An arginine stands at the start of a helix on our target, its positive charge next to a short glycine-containing loop. The target is an acylphosphatase from a fish of the group Percomorphaceae, and its partner is a 90-residue minibinder.

Target sequence: MSADDSAGSNLVSVDFEVFGHVQGVCFRMYTEKEGLRLGLVGWVKNTYKGTVVGQVQGPANMVEEMKVWLSKEGSPTSRITRASFTNQRTIDKLELSGFKTRF

Starting binder: QSPLLSRAMRAIEALLRDRGISEELRRAARAARRALNDPRFRRLLREDEADEEDSDAAARARFLANEIFDMALDYYFRRGDERRARRLLQ

Every structure and every change in binding here is computed by a model, and none is measured.

That arginine is the target's Arg28, and the loop runs from Gln23 to Cys26. Nearby lie the target's Asn46, Thr47 and Tyr48, along with Met29, Glu32 and Phe103. The binder meets this surface mainly with its fourth helix, helped by Arg7 from its first. Each design makes substitutions in the binder and is compared with the baseline, the best design up to that point.

## Design 1: positions 59 and 63

Suppose we introduce Ala59Met + Phe63Glu. What happens to binding?

Prediction: It falls sharply, and the model cannot place the binder with confidence.

In the baseline, the binder's Phe63 rests against the target's Asn46, Thr47 and Tyr48, while Ala59 just grazes Tyr48. Replacing a broad ring with a carboxylate plausibly spoils that packing, but we have no reliable new contacts to inspect and two substitutions to share the blame.

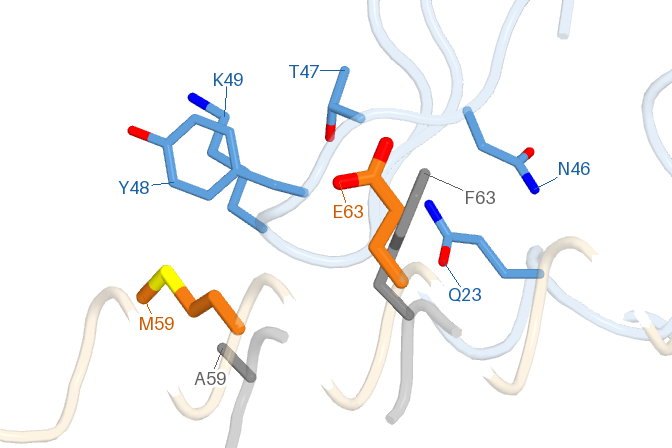
Phe63Glu and Ala59Met near the target's Asn46, Thr47, Tyr48 and Lys49, with old side chains in gray, new ones in orange and target residues in blue. The close-ups each come from a single predicted structure, whose polar contacts are dashed; the text goes by what most predictions agree on, which may be fewer bonds.

## Design 2: positions 67 and 77

Is Glu67Tyr + Phe77Trp favourable or unfavourable for binding?

Prediction: Strongly unfavourable.

The binder's Glu67 forms a salt bridge with the target's Arg28 and a hydrogen bond with Asn46. Tyrosine makes neither and leans on the target's Phe103. Trp77 keeps the target's Met29 but trades Cys26 for Lys33, and the binder's Asn66 leaves the loop. The lost polar pairing is a likely cause, though the bulkier tryptophan may contribute.

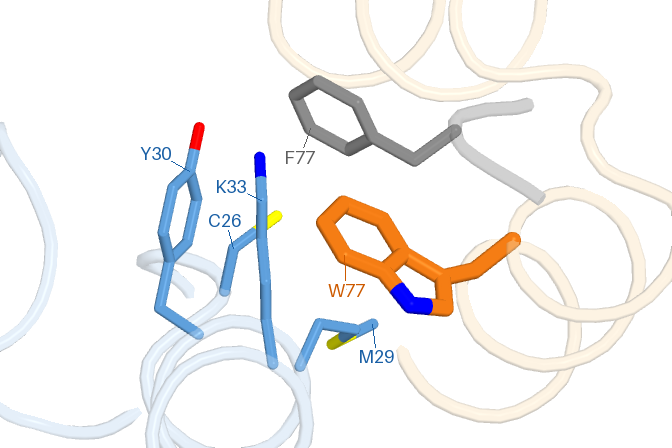
Phe77Trp with the target's Cys26, Met29, Tyr30 and Lys33.

## Design 3: position 71

Weaker or stronger: the binder with Met71Arg?

Prediction: Stronger.

Both side chains lie against the target's Phe103, so the contacts alone do not explain the gain. Arginine can offer an aromatic ring a cation–π interaction while tolerating water better than methionine, which is one possible reason. Met71Arg joins the baseline.

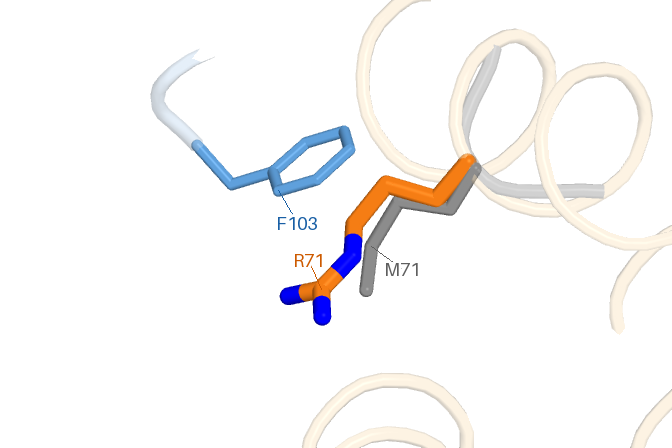
Met71Arg beside the target's Phe103.

## Design 4: position 67

What happens to binding if we introduce Glu67Gln?

Prediction: It decreases greatly.

Glutamine has nearly the shape of glutamate but no charge. The links to the target's Arg28 and Asn46 both vanish, leaving only a faint touch on Phe103. The binder's Asn66 and Asp70 also lose packing against the loop, and new contacts with the target's Tyr30 do not compensate. With just one substitution, we can infer that the carboxylate itself helps seat the helix.

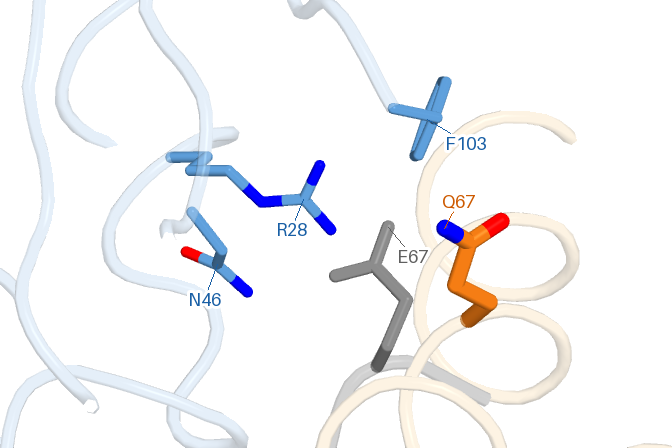
Glu67Gln with the target's Arg28, Asn46 and Phe103.

## Design 5: position 74

Would you call Asp74Met favourable or unfavourable for binding?

Prediction: Unfavourable.

The binder's Asp74 lies against the target's Phe103, and methionine keeps that contact while reaching Met29 and Thr101 too. Touching more of the target does not help here. Removing a negative charge near the target's Arg28 may carry a cost, but the contacts do not establish why this design falls behind.

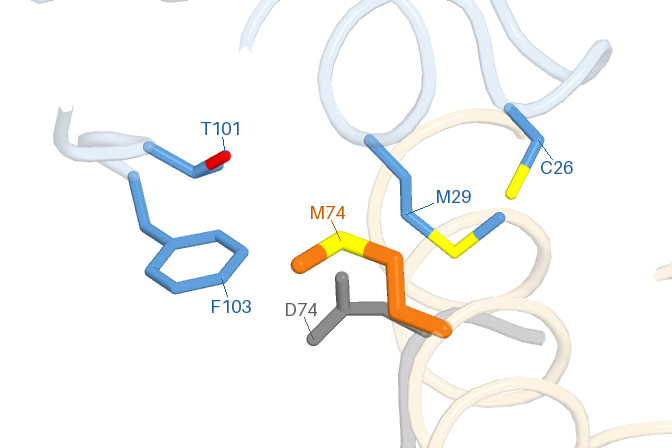
Asp74Met with the target's Cys26, Met29, Thr101 and Phe103.

## Design 6: positions 63 and 78

Does Phe63Val + Arg78Phe make binding weaker or stronger?

Prediction: Much weaker.

Valine still reaches the target's Tyr48 but no longer covers Asn46 and Thr47. Phe78 gives up the salt bridge to the target's Glu32 and finds no lasting partner. Meanwhile, the target's Arg28 switches from the binder's Asp70 to Asp74. Both substitutions remove interactions, so either could account for the drop.

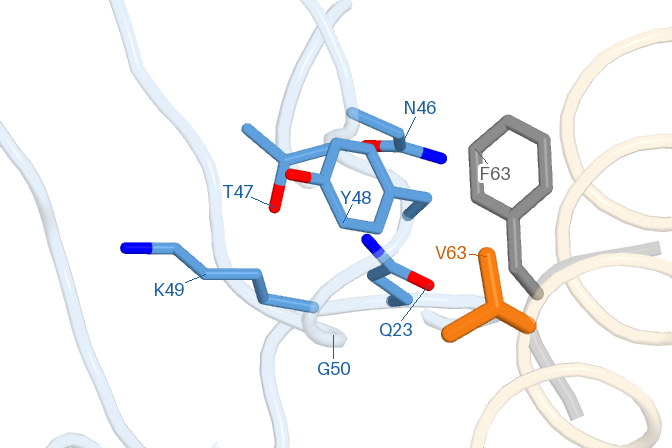
Phe63Val with the target's Asn46, Thr47 and Tyr48.

## Design 7: positions 59 and 63

Now we introduce Ala59Met + Phe63Tyr. How does binding respond?

Prediction: It stays about the same.

Tyrosine covers the target's Asn46, Thr47 and Tyr48 just as phenylalanine does, and Met59 reaches the target's Lys49 to no evident benefit. Since Met59 is tolerated here, glutamate at 63 becomes the likelier cause of the collapse in design 1. Neither substitution is kept.

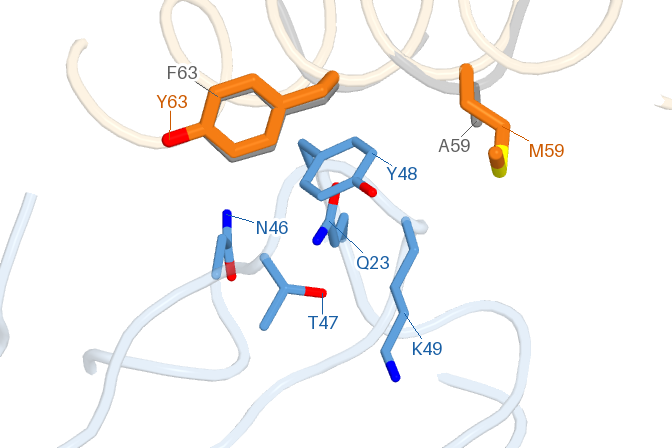
Phe63Tyr and Ala59Met with the target's Asn46, Thr47, Tyr48 and Lys49.

## Design 8: position 86

Is Arg86Phe favourable or unfavourable for binding?

Prediction: Neither; it looks neutral.

This position is on the binder's fifth helix, where neither residue keeps up any contact with the target. A hydrophobic ring has little to offer without a surface to cover.

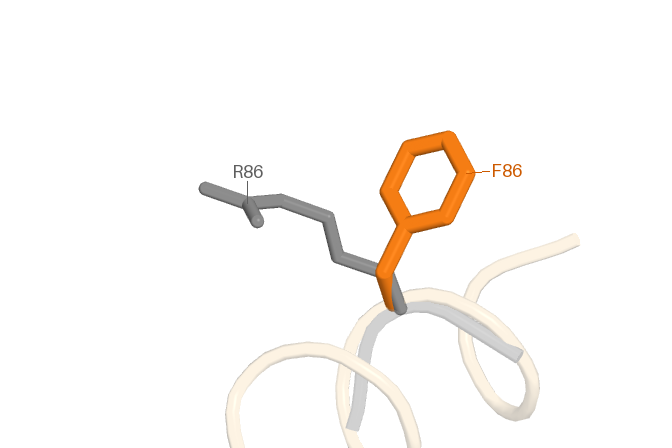
Arg86Phe, with no target residue close enough to draw.

## Design 9: positions 63 and 69

Weaker or stronger: the binder with Phe63Tyr + Phe69Ile?

Prediction: Stronger.

Tyr63 retains the patch from the target's Asn46 to Tyr48, and Ile69 takes over the contact with Gly24. Around them, the binder's Leu73 gains the target's Val25, Arg78 gains Met29, and Asp74 replaces Asp70 as a salt-bridge partner of Arg28. The binder's Arg7 stops packing against Gly24 but keeps its hydrogen bond there.

A smaller residue at 69 may let the helix settle differently against the loop, although neither substitution is tested alone. Both enter the baseline, alongside Met71Arg.

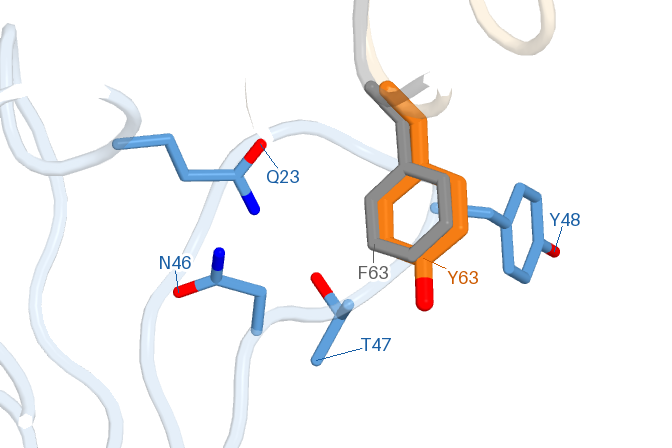
Phe63Tyr with the target's Gln23, Asn46, Thr47 and Tyr48.

## Design 10: positions 51 and 74

Suppose we introduce Asp51Ser + Asp74Met. What happens to binding?

Prediction: It holds roughly steady.

Position 51, in a binder loop, stays clear of the target. Met74 exchanges the salt bridge with the target's Arg28 for packing on Met29, Thr101 and Phe103, and the binder's Asp70 resumes that bridge. This handover may cushion the loss. Because both the baseline and the accompanying substitution differ from design 5, we cannot say why methionine fares differently here. The pair is not kept.

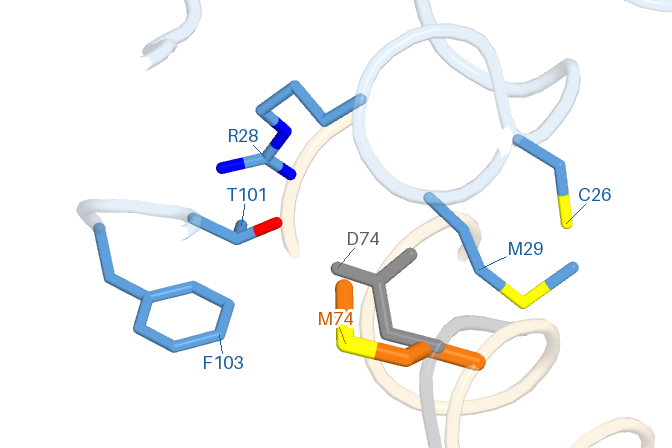
Asp74Met with the target's Arg28, Met29, Thr101 and Phe103.

## Design 11: positions 67 and 70

Does Glu67Gly + Asp70Asn count as favourable or unfavourable?

Prediction: Highly unfavourable, with no trustworthy model of the complex.

In the baseline, the binder's Asp70 hydrogen-bonds to the backbone of the target's Gly24, Val25 and Cys26, and to Asn46. A loop presenting backbone NH groups suits a carboxylate better than a neutral amide. Glycine also deletes the Glu67 side chain and tends to destabilise helices. Losing that charge is costly enough in design 4, so the effect of Asp70Asn remains uncertain.

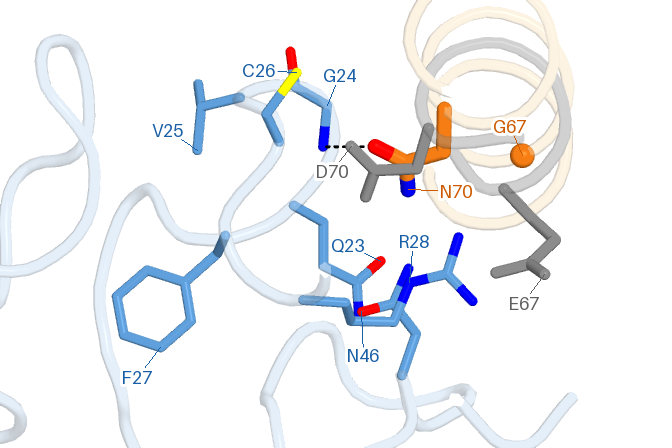
Asp70Asn and Glu67Gly with the target's Gly24, Val25, Cys26, Arg28 and Asn46.

## Design 12: position 13

Is binding weaker or stronger with Glu13Arg?

Prediction: Neither.

The charge reverses on the binder's first helix, but neither side chain engages the target. Charge seems to matter far less when it has no partner across the interface.

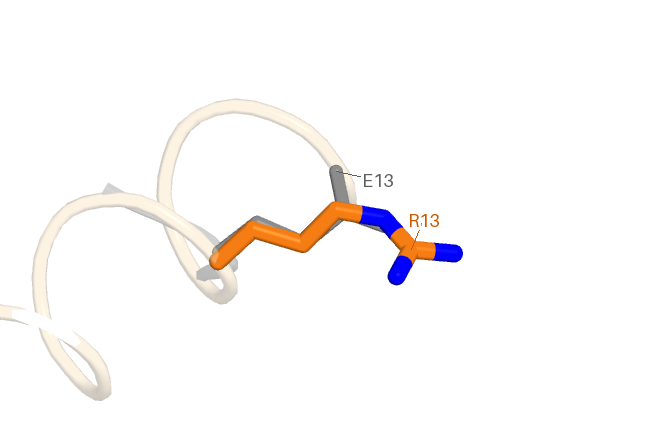
Glu13Arg, with no target residue near enough to show.

## Design 13: positions 7 and 70

What becomes of binding when we introduce Arg7Gly + Asp70Gln?

Prediction: It drops steeply, and the binder's placement becomes uncertain.

Both original residues hydrogen-bond to the backbone of the target's Gly24. Glycine has no side chain to do so, and glutamine is longer than aspartate and uncharged, probably a poor fit for the loop. The result points again to Asp70, without separating its role from that of Arg7.

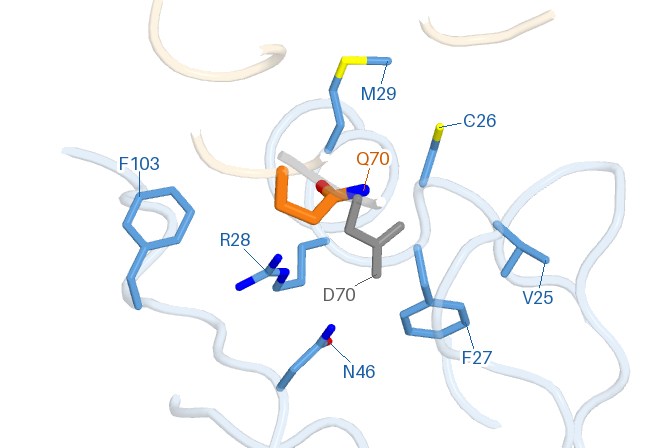
Asp70Gln with the target's Val25, Cys26, Arg28 and Asn46.

## Design 14: position 86

On the present baseline, is Arg86Phe favourable or unfavourable?

Prediction: Neither; it appears neutral.

Position 86 again has no stable contact with the target. The salt bridge between the binder's Asp74 and the target's Arg28 disappears without a clear penalty, suggesting that this pairing is dispensable.

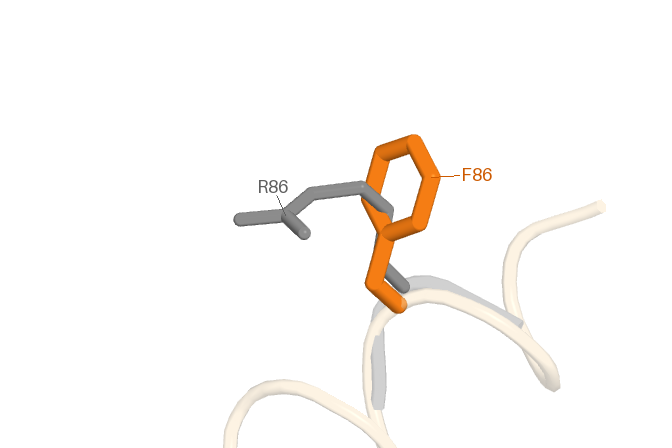
Arg86Phe, with no target residue within drawing range.

## Design 15: position 69

Weaker or stronger: the binder with Ile69Leu?

Prediction: Neither.

Leucine sits against the target's Gly24 as isoleucine does, so branching seems unimportant here. The binder's Arg7 loses its hydrogen bond to Gly24 at no evident cost, which shifts suspicion in design 13 toward Asp70Gln. Ile69 stays.

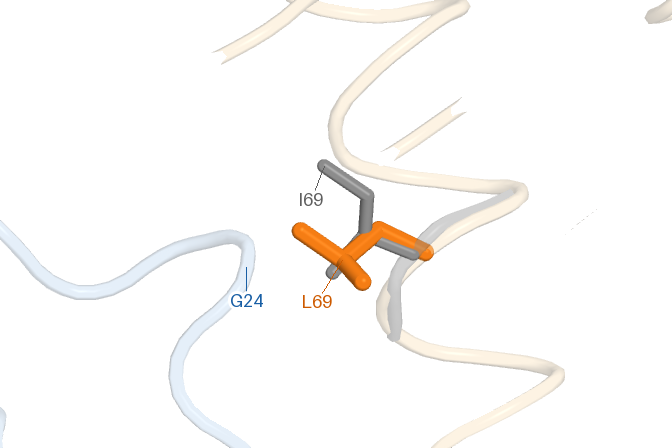
Ile69Leu beside the target's Gly24.

## Design 16: position 5

Suppose we introduce Leu5Gln. What does binding do?

Prediction: It stays put, more or less.

A nonpolar residue on the binder's first helix becomes polar. Neither form holds on to the target, which probably explains the indifference.

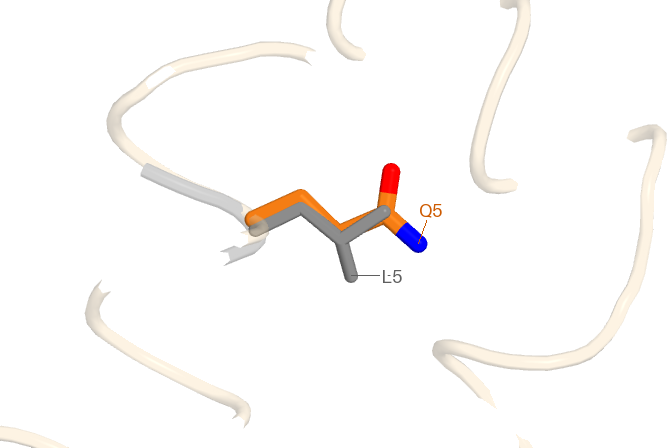
Leu5Gln, with no target residue close enough to appear.

## Design 17: positions 9 and 59

Is Met9Arg + Ala59Leu favourable or unfavourable for binding?

Prediction: Neither; it comes out about even.

Position 9 makes no sustained contact with the target before or after. Leu59 brushes the target's Tyr48 and Lys49, where alanine brushes only Tyr48, apparently too glancing an encounter to matter.

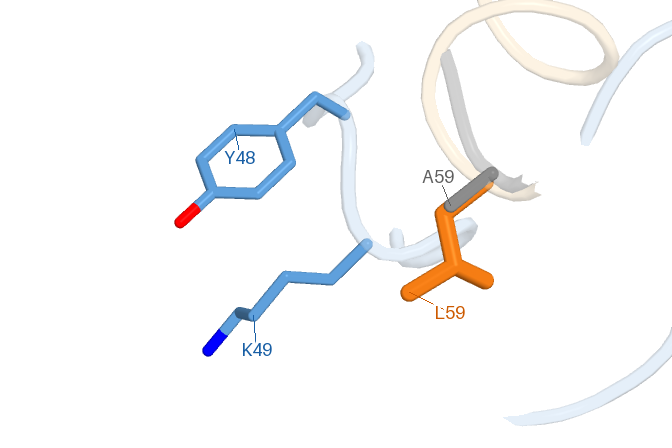
Ala59Leu near the target's Tyr48 and Lys49.

## Design 18: position 59

Does Ala59Leu alone make binding weaker or stronger?

Prediction: Neither.

Leucine makes the same light contacts with the target's Tyr48 and Lys49. This argues against the two substitutions in design 17 having cancelled each other out. The baseline keeps alanine.

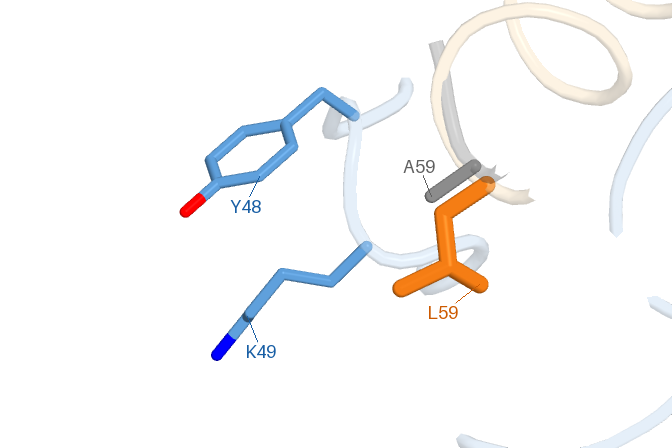
Ala59Leu beside the target's Tyr48 and Lys49.

## Design 19: positions 63 and 77

We introduce Tyr63Phe + Phe77Met. What happens to binding?

Prediction: It is essentially unchanged.

Phe63 preserves the contacts with the target's Asn46, Thr47 and Tyr48, suggesting that the ring matters more than the hydroxyl. Met77 moves to the target's Met29, whereas Phe77 lies against Cys26 and Tyr30, so this spot seems to allow more than one nonpolar arrangement. Neither substitution is carried forward.

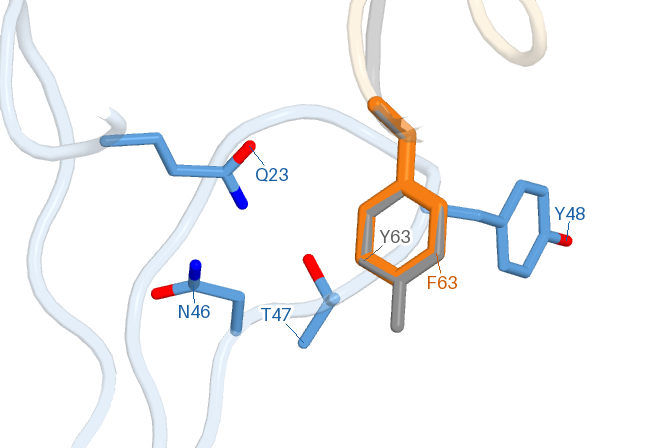
Tyr63Phe with the target's Gln23, Asn46, Thr47 and Tyr48.

## What the target asks of a binder

The best overall is design 9, carrying Phe63Tyr + Phe69Ile + Met71Arg. It is predicted to bind better than the starting binder, with a confidently modelled interface.

Final binder: QSPLLSRAMRAIEALLRDRGISEELRRAARAARRALNDPRFRRLLREDEADEEDSDAAARARYLANEIIDRALDYYFRRGDERRARRLLQ

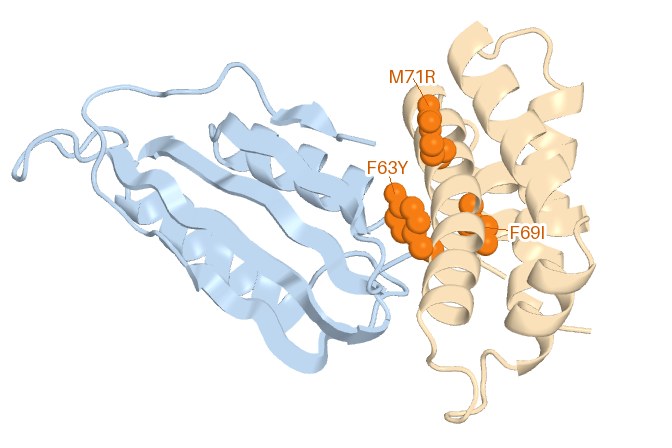
The whole final complex, with the target in pale blue, the binder in pale orange and the side chains that differ from the start as orange spheres.

The predictions favour an acidic centre on the binder's fourth helix. Glu67, paired with the target's Arg28 and Asn46, has the clearest support, since even glutamine is a poor replacement. Asp70 appears to anchor the target's Gly24–Cys26 backbone, although it is only ever changed alongside another residue.

Around that centre, they favour phenylalanine or tyrosine at binder position 63 over the target's Asn46–Tyr48 patch, isoleucine or leucine at 69 against Gly24, and arginine at 71 against Phe103. Position 77 appears to accept phenylalanine or methionine. Aspartate is the safer choice at 74, and Arg78 is worth keeping opposite the target's Glu32, though its contribution is not isolated.

The predictions argue against removing the charges at 67 and 70, putting a small or acidic residue at 63, or adding nonpolar bulk merely to touch more surface. The substitutions tried at binder positions 5, 9, 13, 51, 59 and 86, on the rim or away from the interface, show no predicted benefit.